# Reading a nanobody interface on a CENP-V/GFA domain protein

The target is a protein containing a CENP-V/GFA domain, and the sequence used here may be just one domain of it. The site combines short helical stretches, a strand region and loops, mixing hydrophobic side chains with charged ones.

Target sequence: MSNIGSCLCHKVKFSVPCEIKTVYHCHCSLCRKQTGTGANAATLVKENQFKWLMGKEYVATYKKETGFTSSFCNRCGSPVPNKINGTNYMWIPLGLLEQPFKPDLKLNFCIESKHDWVVLGDAHKNFAHLPELEEFLKFFE

Starting nanobody: QVQLVESGGGLVQAGGSLRLSCAASGSTLSNYEVGWYRQAPGKQRELVAAIILGWSTNYADSVKGRFTLSRDNAKNTVYLQMNSLKPEDTAVYYCNVDDDLGYWGQGTQVTVSS

This is the structural model for those sequences.
Amino acid sequence: MSNIGSCLCHKVKFSVPCEIKTVYHCHCSLCRKQTGTGANAATLVKENQFKWLMGKEYVATYKKETGFTSSFCNRCGSPVPNKINGTNYMWIPLGLLEQPFKPDLKLNFCIESKHDWVVLGDAHKNFAHLPELEEFLKFFE
Amino acid sequence: QVQLVESGGGLVQAGGSLRLSCAASGSTLSNYEVGWYRQAPGKQRELVAAIILGWSTNYADSVKGRFTLSRDNAKNTVYLQMNSLKPEDTAVYYCNVDDDLGYWGQGTQVTVSS
Repeated sequence: MSNIGSCLCHKVKFSVPCEIKTVYHCHCSLCRKQTGTGANAATLVKENQFKWLMGKEYVATYKKETGFTSSFCNRCGSPVPNKINGTNYMWIPLGLLEQPFKPDLKLNFCIESKHDWVVLGDAHKNFAHLPELEEFLKFFE
Repeated sequence: QVQLVESGGGLVQAGGSLRLSCAASGSTLSNYEVGWYRQAPGKQRELVAAIILGWSTNYADSVKGRFTLSRDNAKNTVYLQMNSLKPEDTAVYYCNVDDDLGYWGQGTQVTVSS
């Protein structure tokens, strides 16, 4: 099974040739500003289960002075996959995926930082805070 | 709404150490990017160190190896341990969450005498 994703202008495309079992929304302020929405809706996949199909030359990366990074298509602005530094995982924005899928586990993180106007959907687990990185990654193993 | 209180500044001789504290109330710091910044007279405010959601830390080149940033989640506090202080480290030090320009506190003065 291969999940195909593309940015708004379709110049950047990628594949995730594995089953996506876990998805999450993170409501921290960095995630809200990266996406321009109430939360970052994403999953993580191992780097060796991720493949750029085309348009990697259109991928630009902004790096904050603090070290936070955000990758996007420099033609249309869509957030695109980004490697999580210090790990072997890729961050995958769910909105770019073309095909529907049914995850086994749906998570909400950083609900304490959620704006009041955000409408929460159903989730299996809700967390007030973001866990330590090692614990967070275990959800995607 | 997060409220931050900086403390731990003072006068110290070159080569000495200080430990700055940034205590938070109103929300848990682990959900934020927390940074220490400093501003010397007549200079722009600059980043000294940052902890991003508890996952990574970054330091300005001028302080690497001398300053250590840490977090105590039980006390909802971020610390900046400053060792081997130099006169050029003299500044007002501020902590801030998420680079929010509206949440700069009063800061804490650090003065390093030669």

Residues are numbered sequentially along each chain, without an antibody numbering scheme. All structures and effects on binding described here come from computation, not from experiment. Every substitution is in the binder, and each variant is built on and compared with the reference, meaning the best design so far.

## Polar contacts around CDR3 and CDR1

Assume D98N is introduced. Is binding predicted to drop? No, it is predicted to stay level. In CDR3, D98 hydrogen-bonds to target S29, whereas the neutral asparagine only grazes target K64 and T66. That bond appears dispensable, and the starting design remains the reference.

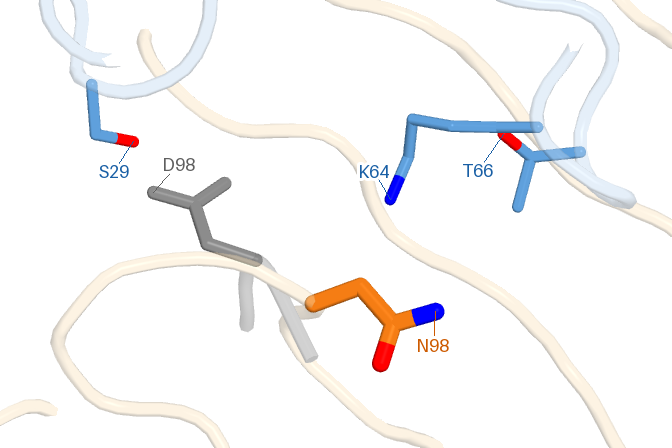
D98N near target S29, K64 and T66, with the old side chain gray, the new one orange and target residues blue. In every panel, a dashed line is a polar contact in that particular model; the text counts only contacts that most of the models share.

Does S27Y/S30Y compromise recognition of the target? No, predicted recognition is about the same. Both CDR1 serines make only glancing contact. Y27 finds no steady partner, while Y30 packs against target H129 and hydrogen-bonds to it. Binder Y32 gains contact with target S29, but binder T28 loses its packing on H129, so gains and losses may cancel.

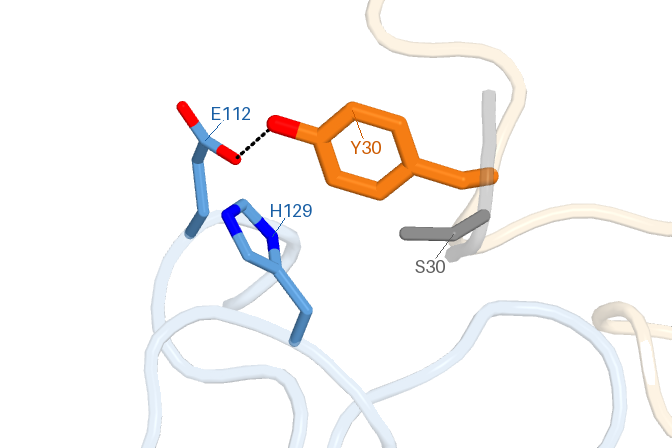
S30Y with target E112 and H129.

Would E33Q/I52L make this binder worse or better? Worse, by prediction. In CDR1, E33 forms a salt bridge with target K64 and touches target L30 and T66. Glutamine, lacking the charge, keeps only the hydrogen bond and packing with T66. In CDR2, leucine retains isoleucine's contact with target F68 but not G67, and binder N31 also loses contacts. The missing salt bridge is a plausible cause, though neither substitution is tested alone.

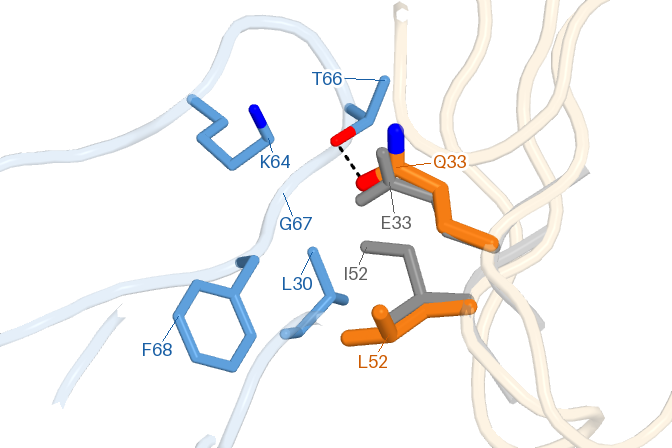
E33Q/I52L with target L30, K64, T66, G67 and F68.

What would you expect D99K to do to target engagement? Probably very little. Reversing this CDR3 charge removes a salt bridge with target K64, and the lysine has no steady contact. Binder S30 gains a hydrogen bond to target H129, while binder N31 and D98 lose contacts. This salt bridge seems expendable, perhaps because binder E33 also pairs with K64.

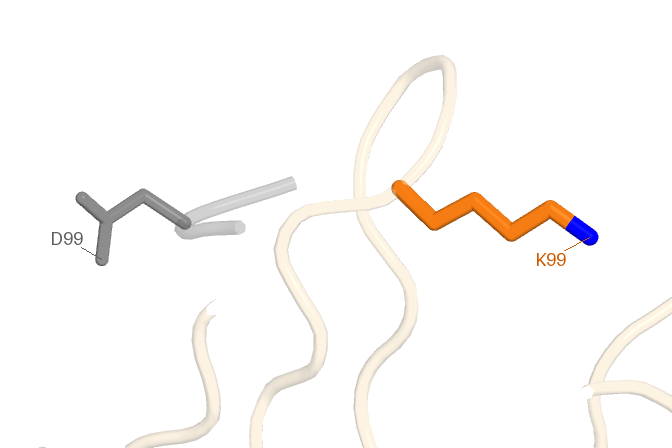
D99K, with the old binder laid onto the new pose and no target residue close enough to draw.

## The CDR2 face

Suppose W55Y/D98H is introduced. Is binding predicted to drop? Yes, sharply. In CDR2, W55 lies against target L130, E132, L133 and F136 and hydrogen-bonds to the backbone of P131, while binder D98 bonds to target S29. The variant cannot be placed on the target reliably, so its contacts are unknown. Since D98N is tolerated, losing the broad indole ring is the likelier cause, but the histidine may contribute.

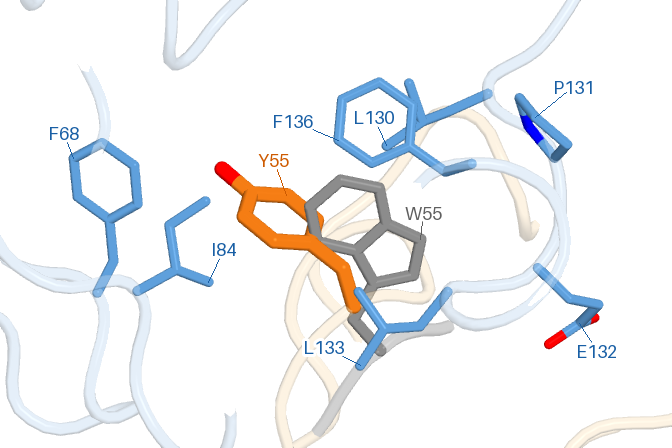
W55Y with target F68, I84, L130, P131, E132, L133 and F136.

Does A50I compromise recognition? No, it is essentially unaffected in the model. Alanine and isoleucine at this CDR2 position both rest on target T66, and the binder's framework residue L47 loses its own contact with that threonine. The extra bulk seems to replace a contact without adding anything.

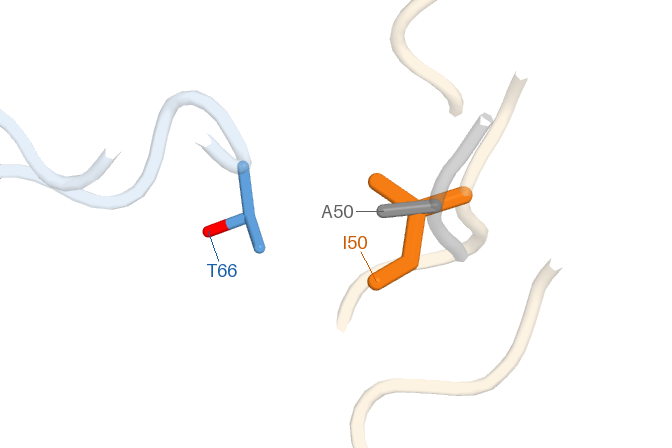
A50I with target T66.

Hypothetically, would L53K make the binder worse or better? Neither, the prediction says. Lysine packs on target C28, L30 and L130, just as leucine does. Its long hydrocarbon stem can probably stand in for leucine at this hydrophobic patch, despite the charged tip.

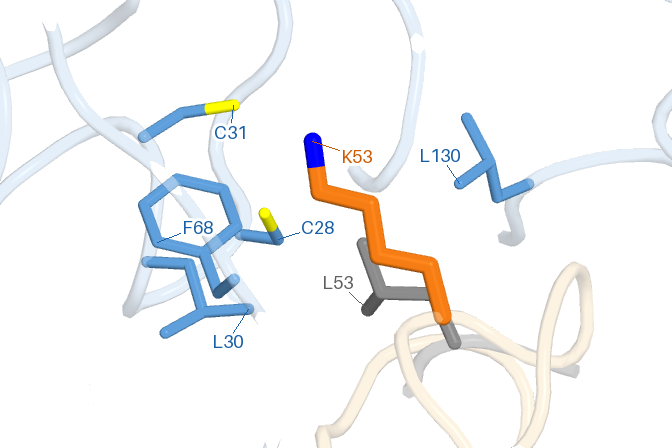
L53K with target C28, L30, C31, F68 and L130.

## CDR1 and its neighbors across the interface

What is the likely consequence of S30R for engagement? Probably stronger engagement. Where serine hardly reaches target H129, arginine packs against it and hydrogen-bonds to the backbone of target L130, although binder T28 loses its bond to target E112. Tyrosine also reached H129, in a paired variant and without a gain, so arginine's reach to the backbone may be what counts. This variant becomes the reference.

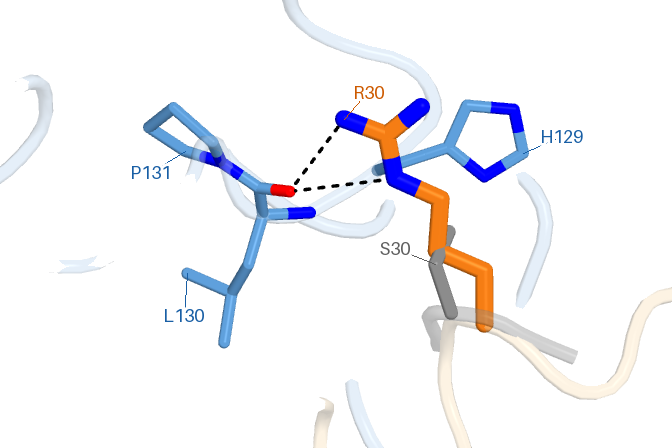
S30R with target H129, L130 and P131.

Assume N31D/L53W is added. Is binding predicted to drop? No, it is predicted to rise. Binder D31 keeps asparagine's packing on target C110 and H129, but trades hydrogen bonds to S113 and the A128 backbone for bonds to H129 and the L130 backbone. Binder W53 keeps leucine's contacts and extends to target F68, and binder Y32 now touches target S29. Better-matched hydrogen bonds, wider hydrophobic coverage or both could explain the gain. Both substitutions join the reference.

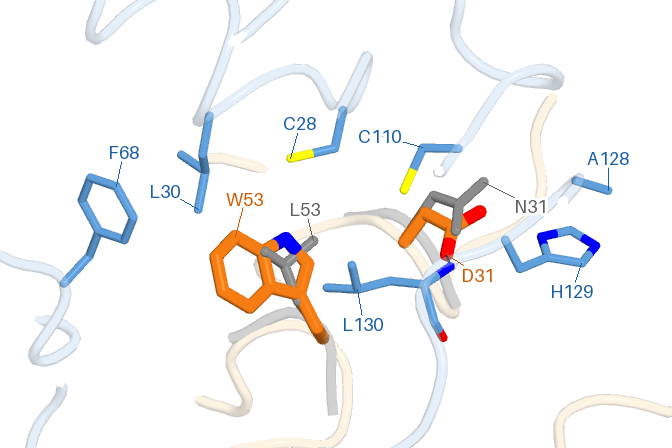
N31D/L53W with target C28, L30, F68, C110, A128, H129 and L130.

Does T28N/N58Y compromise recognition? Yes, it is predicted to suffer. In this reference, binder T28 again hydrogen-bonds to target E112, and N58 in CDR2 bonds to the backbone of target E65. The new residues keep the packing, on target H129 and T66 respectively, but lose those bonds. Binder I52 also leaves target G67. The lost polar contacts may matter, though the cost cannot be assigned to either position.

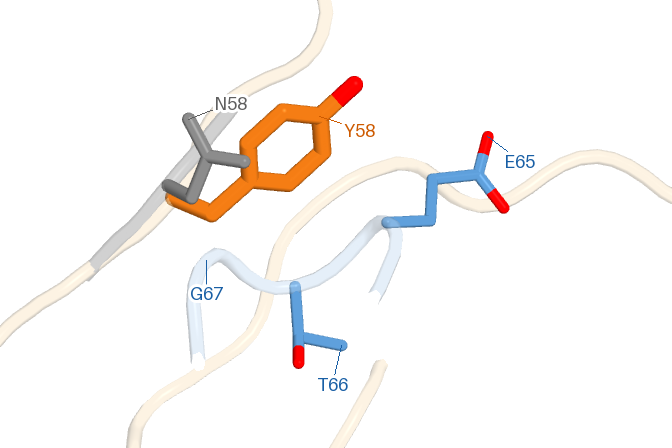
N58Y with target E65, T66 and G67.

Would T28G/D98E make the binder worse or better? Neither, as modelled. Glycine gives up threonine's contacts with target E112 and H129, and binder R30 loses its backbone bond to target L130. The longer E98 keeps the bond to target S29, packs on target L30 and forms a salt bridge with target K33. A gain in CDR3 may offset a loss in CDR1, or both may be minor.

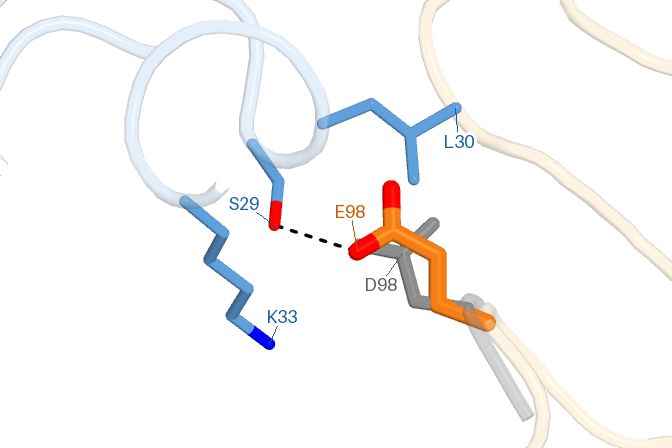
D98E with target S29, L30 and K33.

What would you predict for engagement after W53F? Probably weaker engagement. Phenylalanine still covers target C28, L30 and L130 but falls short of F68, and a new contact between binder E33 and target L30 does not compensate. Leucine and lysine also miss F68, which suggests that tryptophan's value lies in spanning the whole patch. W53 stays.

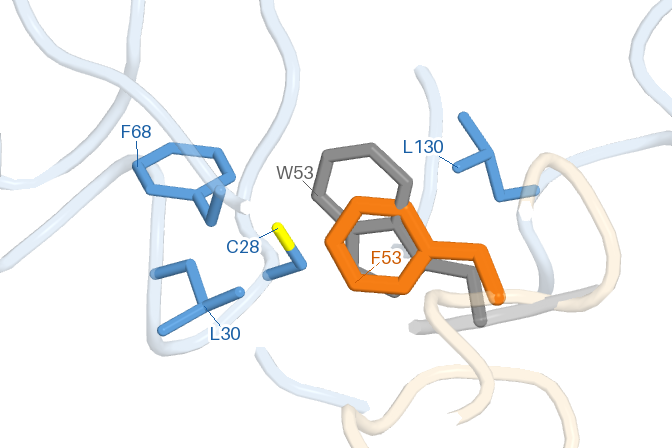
W53F with target C28, L30, F68 and L130.

## Between the CDR2 tryptophans and along the other loops

Suppose A50P/G54A is introduced. Is binding predicted to drop? Yes, by a wide margin. Binder A50 rests on target T66 and G54 only brushes target E132, but the variant has no dependable pose, so no new contacts can be read. Proline removes a backbone hydrogen-bond donor, and alanine allows fewer backbone angles than glycine. Either could distort CDR2.

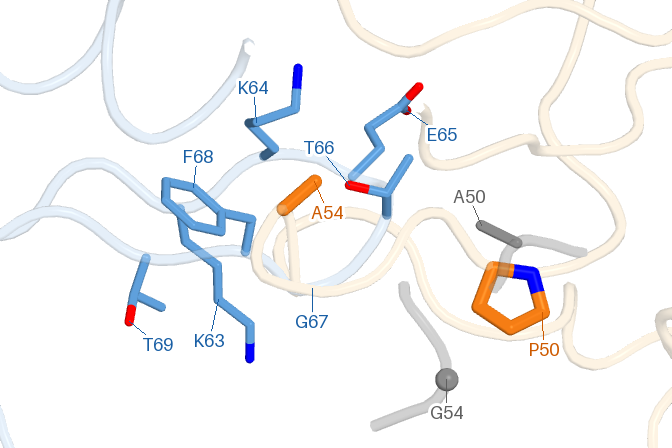
A50P/G54A laid onto the earlier design's pose, with target K63 through T69.

Does G54K compromise recognition? Yes, predicted recognition is weaker. Unlike glycine, lysine packs on target E132 and forms a salt bridge with it, and binder E33 gains contact with target L30. However, binder T28, R30 and N58 lose contacts with target H129, L130 and T66, respectively. Making room for the side chain may shift the binder at a cost greater than the salt bridge repays.

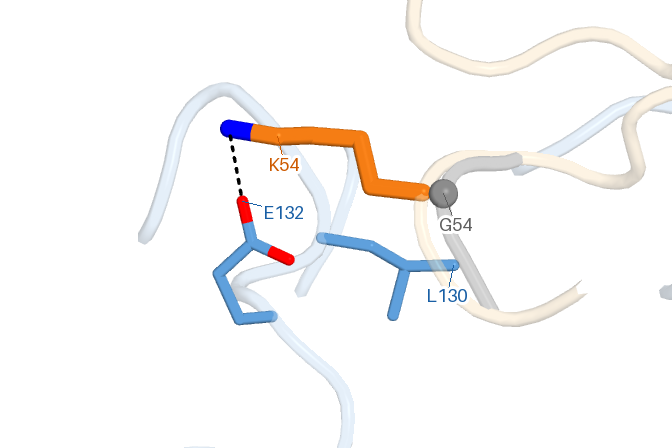
G54K with target L130 and E132.

Would Y32N make the binder worse or better? Better, according to the prediction. The CDR1 tyrosine packs on target S29, which asparagine scarcely touches, so the gain seems indirect. Binder W53 now reaches target C31, the backbone of binder D100 bonds to target S29, and binder D98 exchanges its S29 bond for a salt bridge with target K64. Binder T28 and I52 lose some packing. Removing the ring may let the neighboring loops settle more favorably. This variant is now the reference.

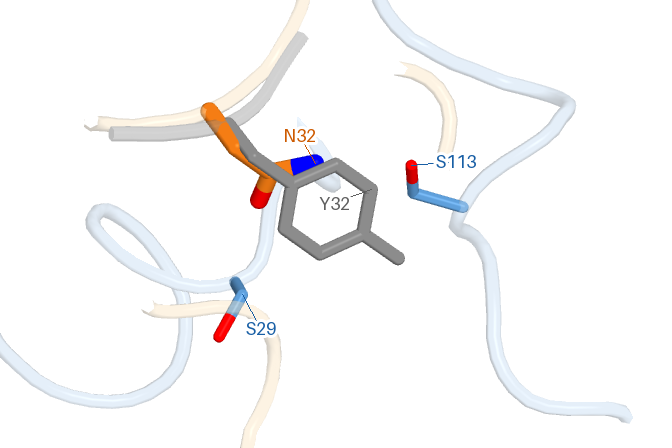
Y32N with target S29 and S113.

What should D99E do to engagement? Probably weaken it. Binder D99 now only skims target S29. The longer glutamate packs against that serine, while binder D100 loses a hydrogen bond to it. Since lysine was tolerated here in the starting design, the trouble may be crowding in the rearranged CDR3 contacts, not a need for aspartate itself.

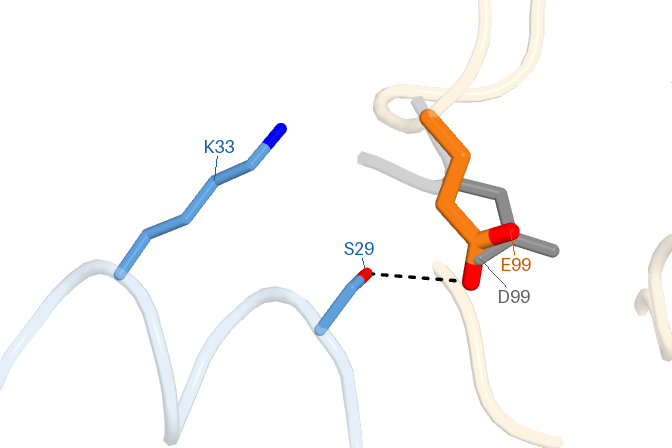
D99E with target S29 and K33.

Assume D31Q/G54S is introduced. Is binding predicted to drop? Yes, steeply. Glutamine removes a like-charge encounter with target E112 and still packs on C110 and H129, but swaps aspartate's bonds to H129 and the L130 backbone for a bond to target S113. Serine adds bonds to target E132 and the P131 backbone. Binder E33 and I52 gain packing, while binder T28, R30 and W53 lose contacts. Disrupted CDR1 bonding and loss of the glycine are both plausible causes, and this pair cannot separate them.

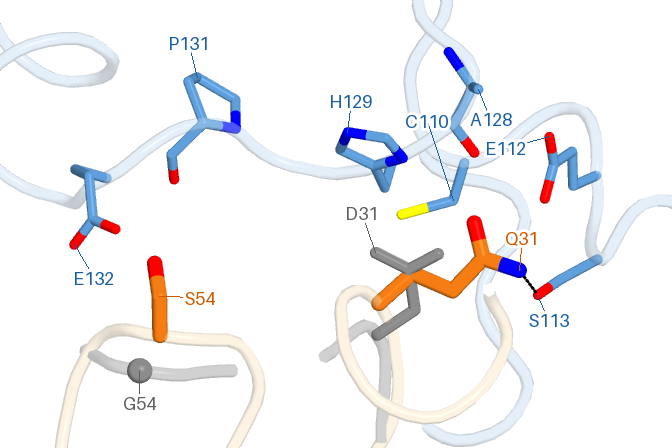
D31Q/G54S with target C110, E112, S113, A128, H129, P131 and E132.

Does G54L compromise recognition? Yes, in the model it does. Leucine reaches target L133 and F136, and binder T28 regains target H129. Yet binder W53 loses target C28, and W55 loses its bond to the backbone of target P131. Even a chemically well-matched side chain here seems to unsettle the flanking tryptophans.

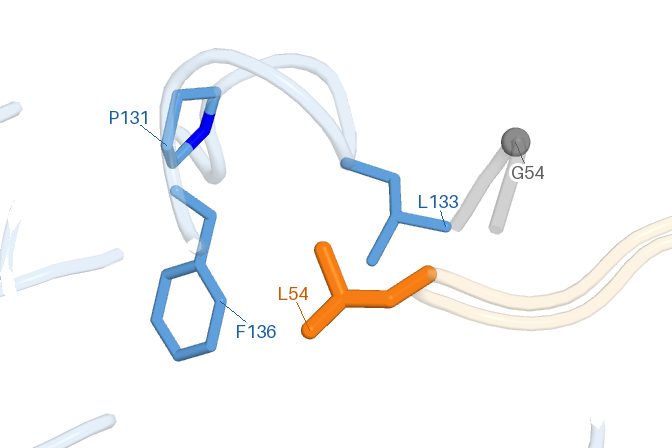
G54L, with the old binder laid onto the new pose, beside target P131, L133 and F136.

## What the target asks of a binder

The best design carries S30R/N31D/Y32N/L53W. It is predicted to bind far better than the starting nanobody, and its interface is modelled with confidence.

Final sequence: QVQLVESGGGLVQAGGSLRLSCAASGSTLRDNEVGWYRQAPGKQRELVAAIIWGWSTNYADSVKGRFTLSRDNAKNTVYLQMNSLKPEDTAVYYCNVDDDLGYWGQGTQVTVSS

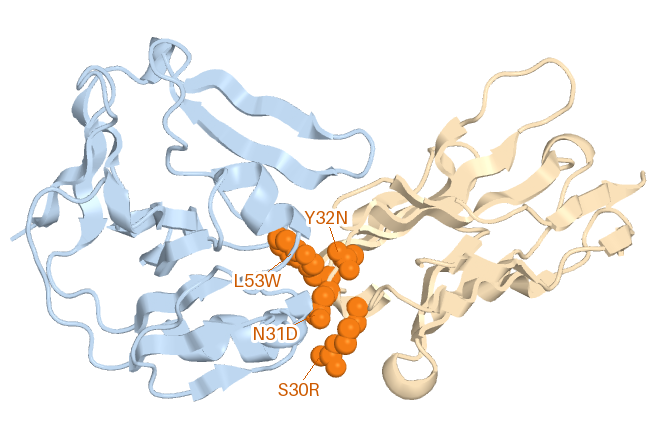
The final complex, with the target pale blue, the binder pale orange and side chains that differ from the start as orange spheres.

The predictions favor a CDR2 with large aromatic side chains on either side of a glycine. Binder W53 spans target C28, L30, C31, F68 and L130, while W55 covers L130, E132, L133 and F136. Every variant that replaces binder G54 fares worse, even when the new side chain makes attractive contacts.

In CDR1, they favor a long hydrogen-bond donor, R30, and a short acceptor, D31, against target H129 and the L130 backbone, although D31's benefit is never isolated. Position 32 does better with a small polar residue than with tyrosine. Binder E33, paired with target K64, and I52 and N58 along the target's T66–F68 stretch look worth keeping, on the evidence of paired substitutions only.

CDR3 supplies acidic partners, with binder D98 meeting target K64 and D100 meeting target R32. Position 98 tolerates asparagine or glutamate in earlier references, but lengthening D99 in the final design is unfavorable. The predictions also argue against shrinking the tryptophans, stiffening CDR2, or adding a contact at the expense of those around it.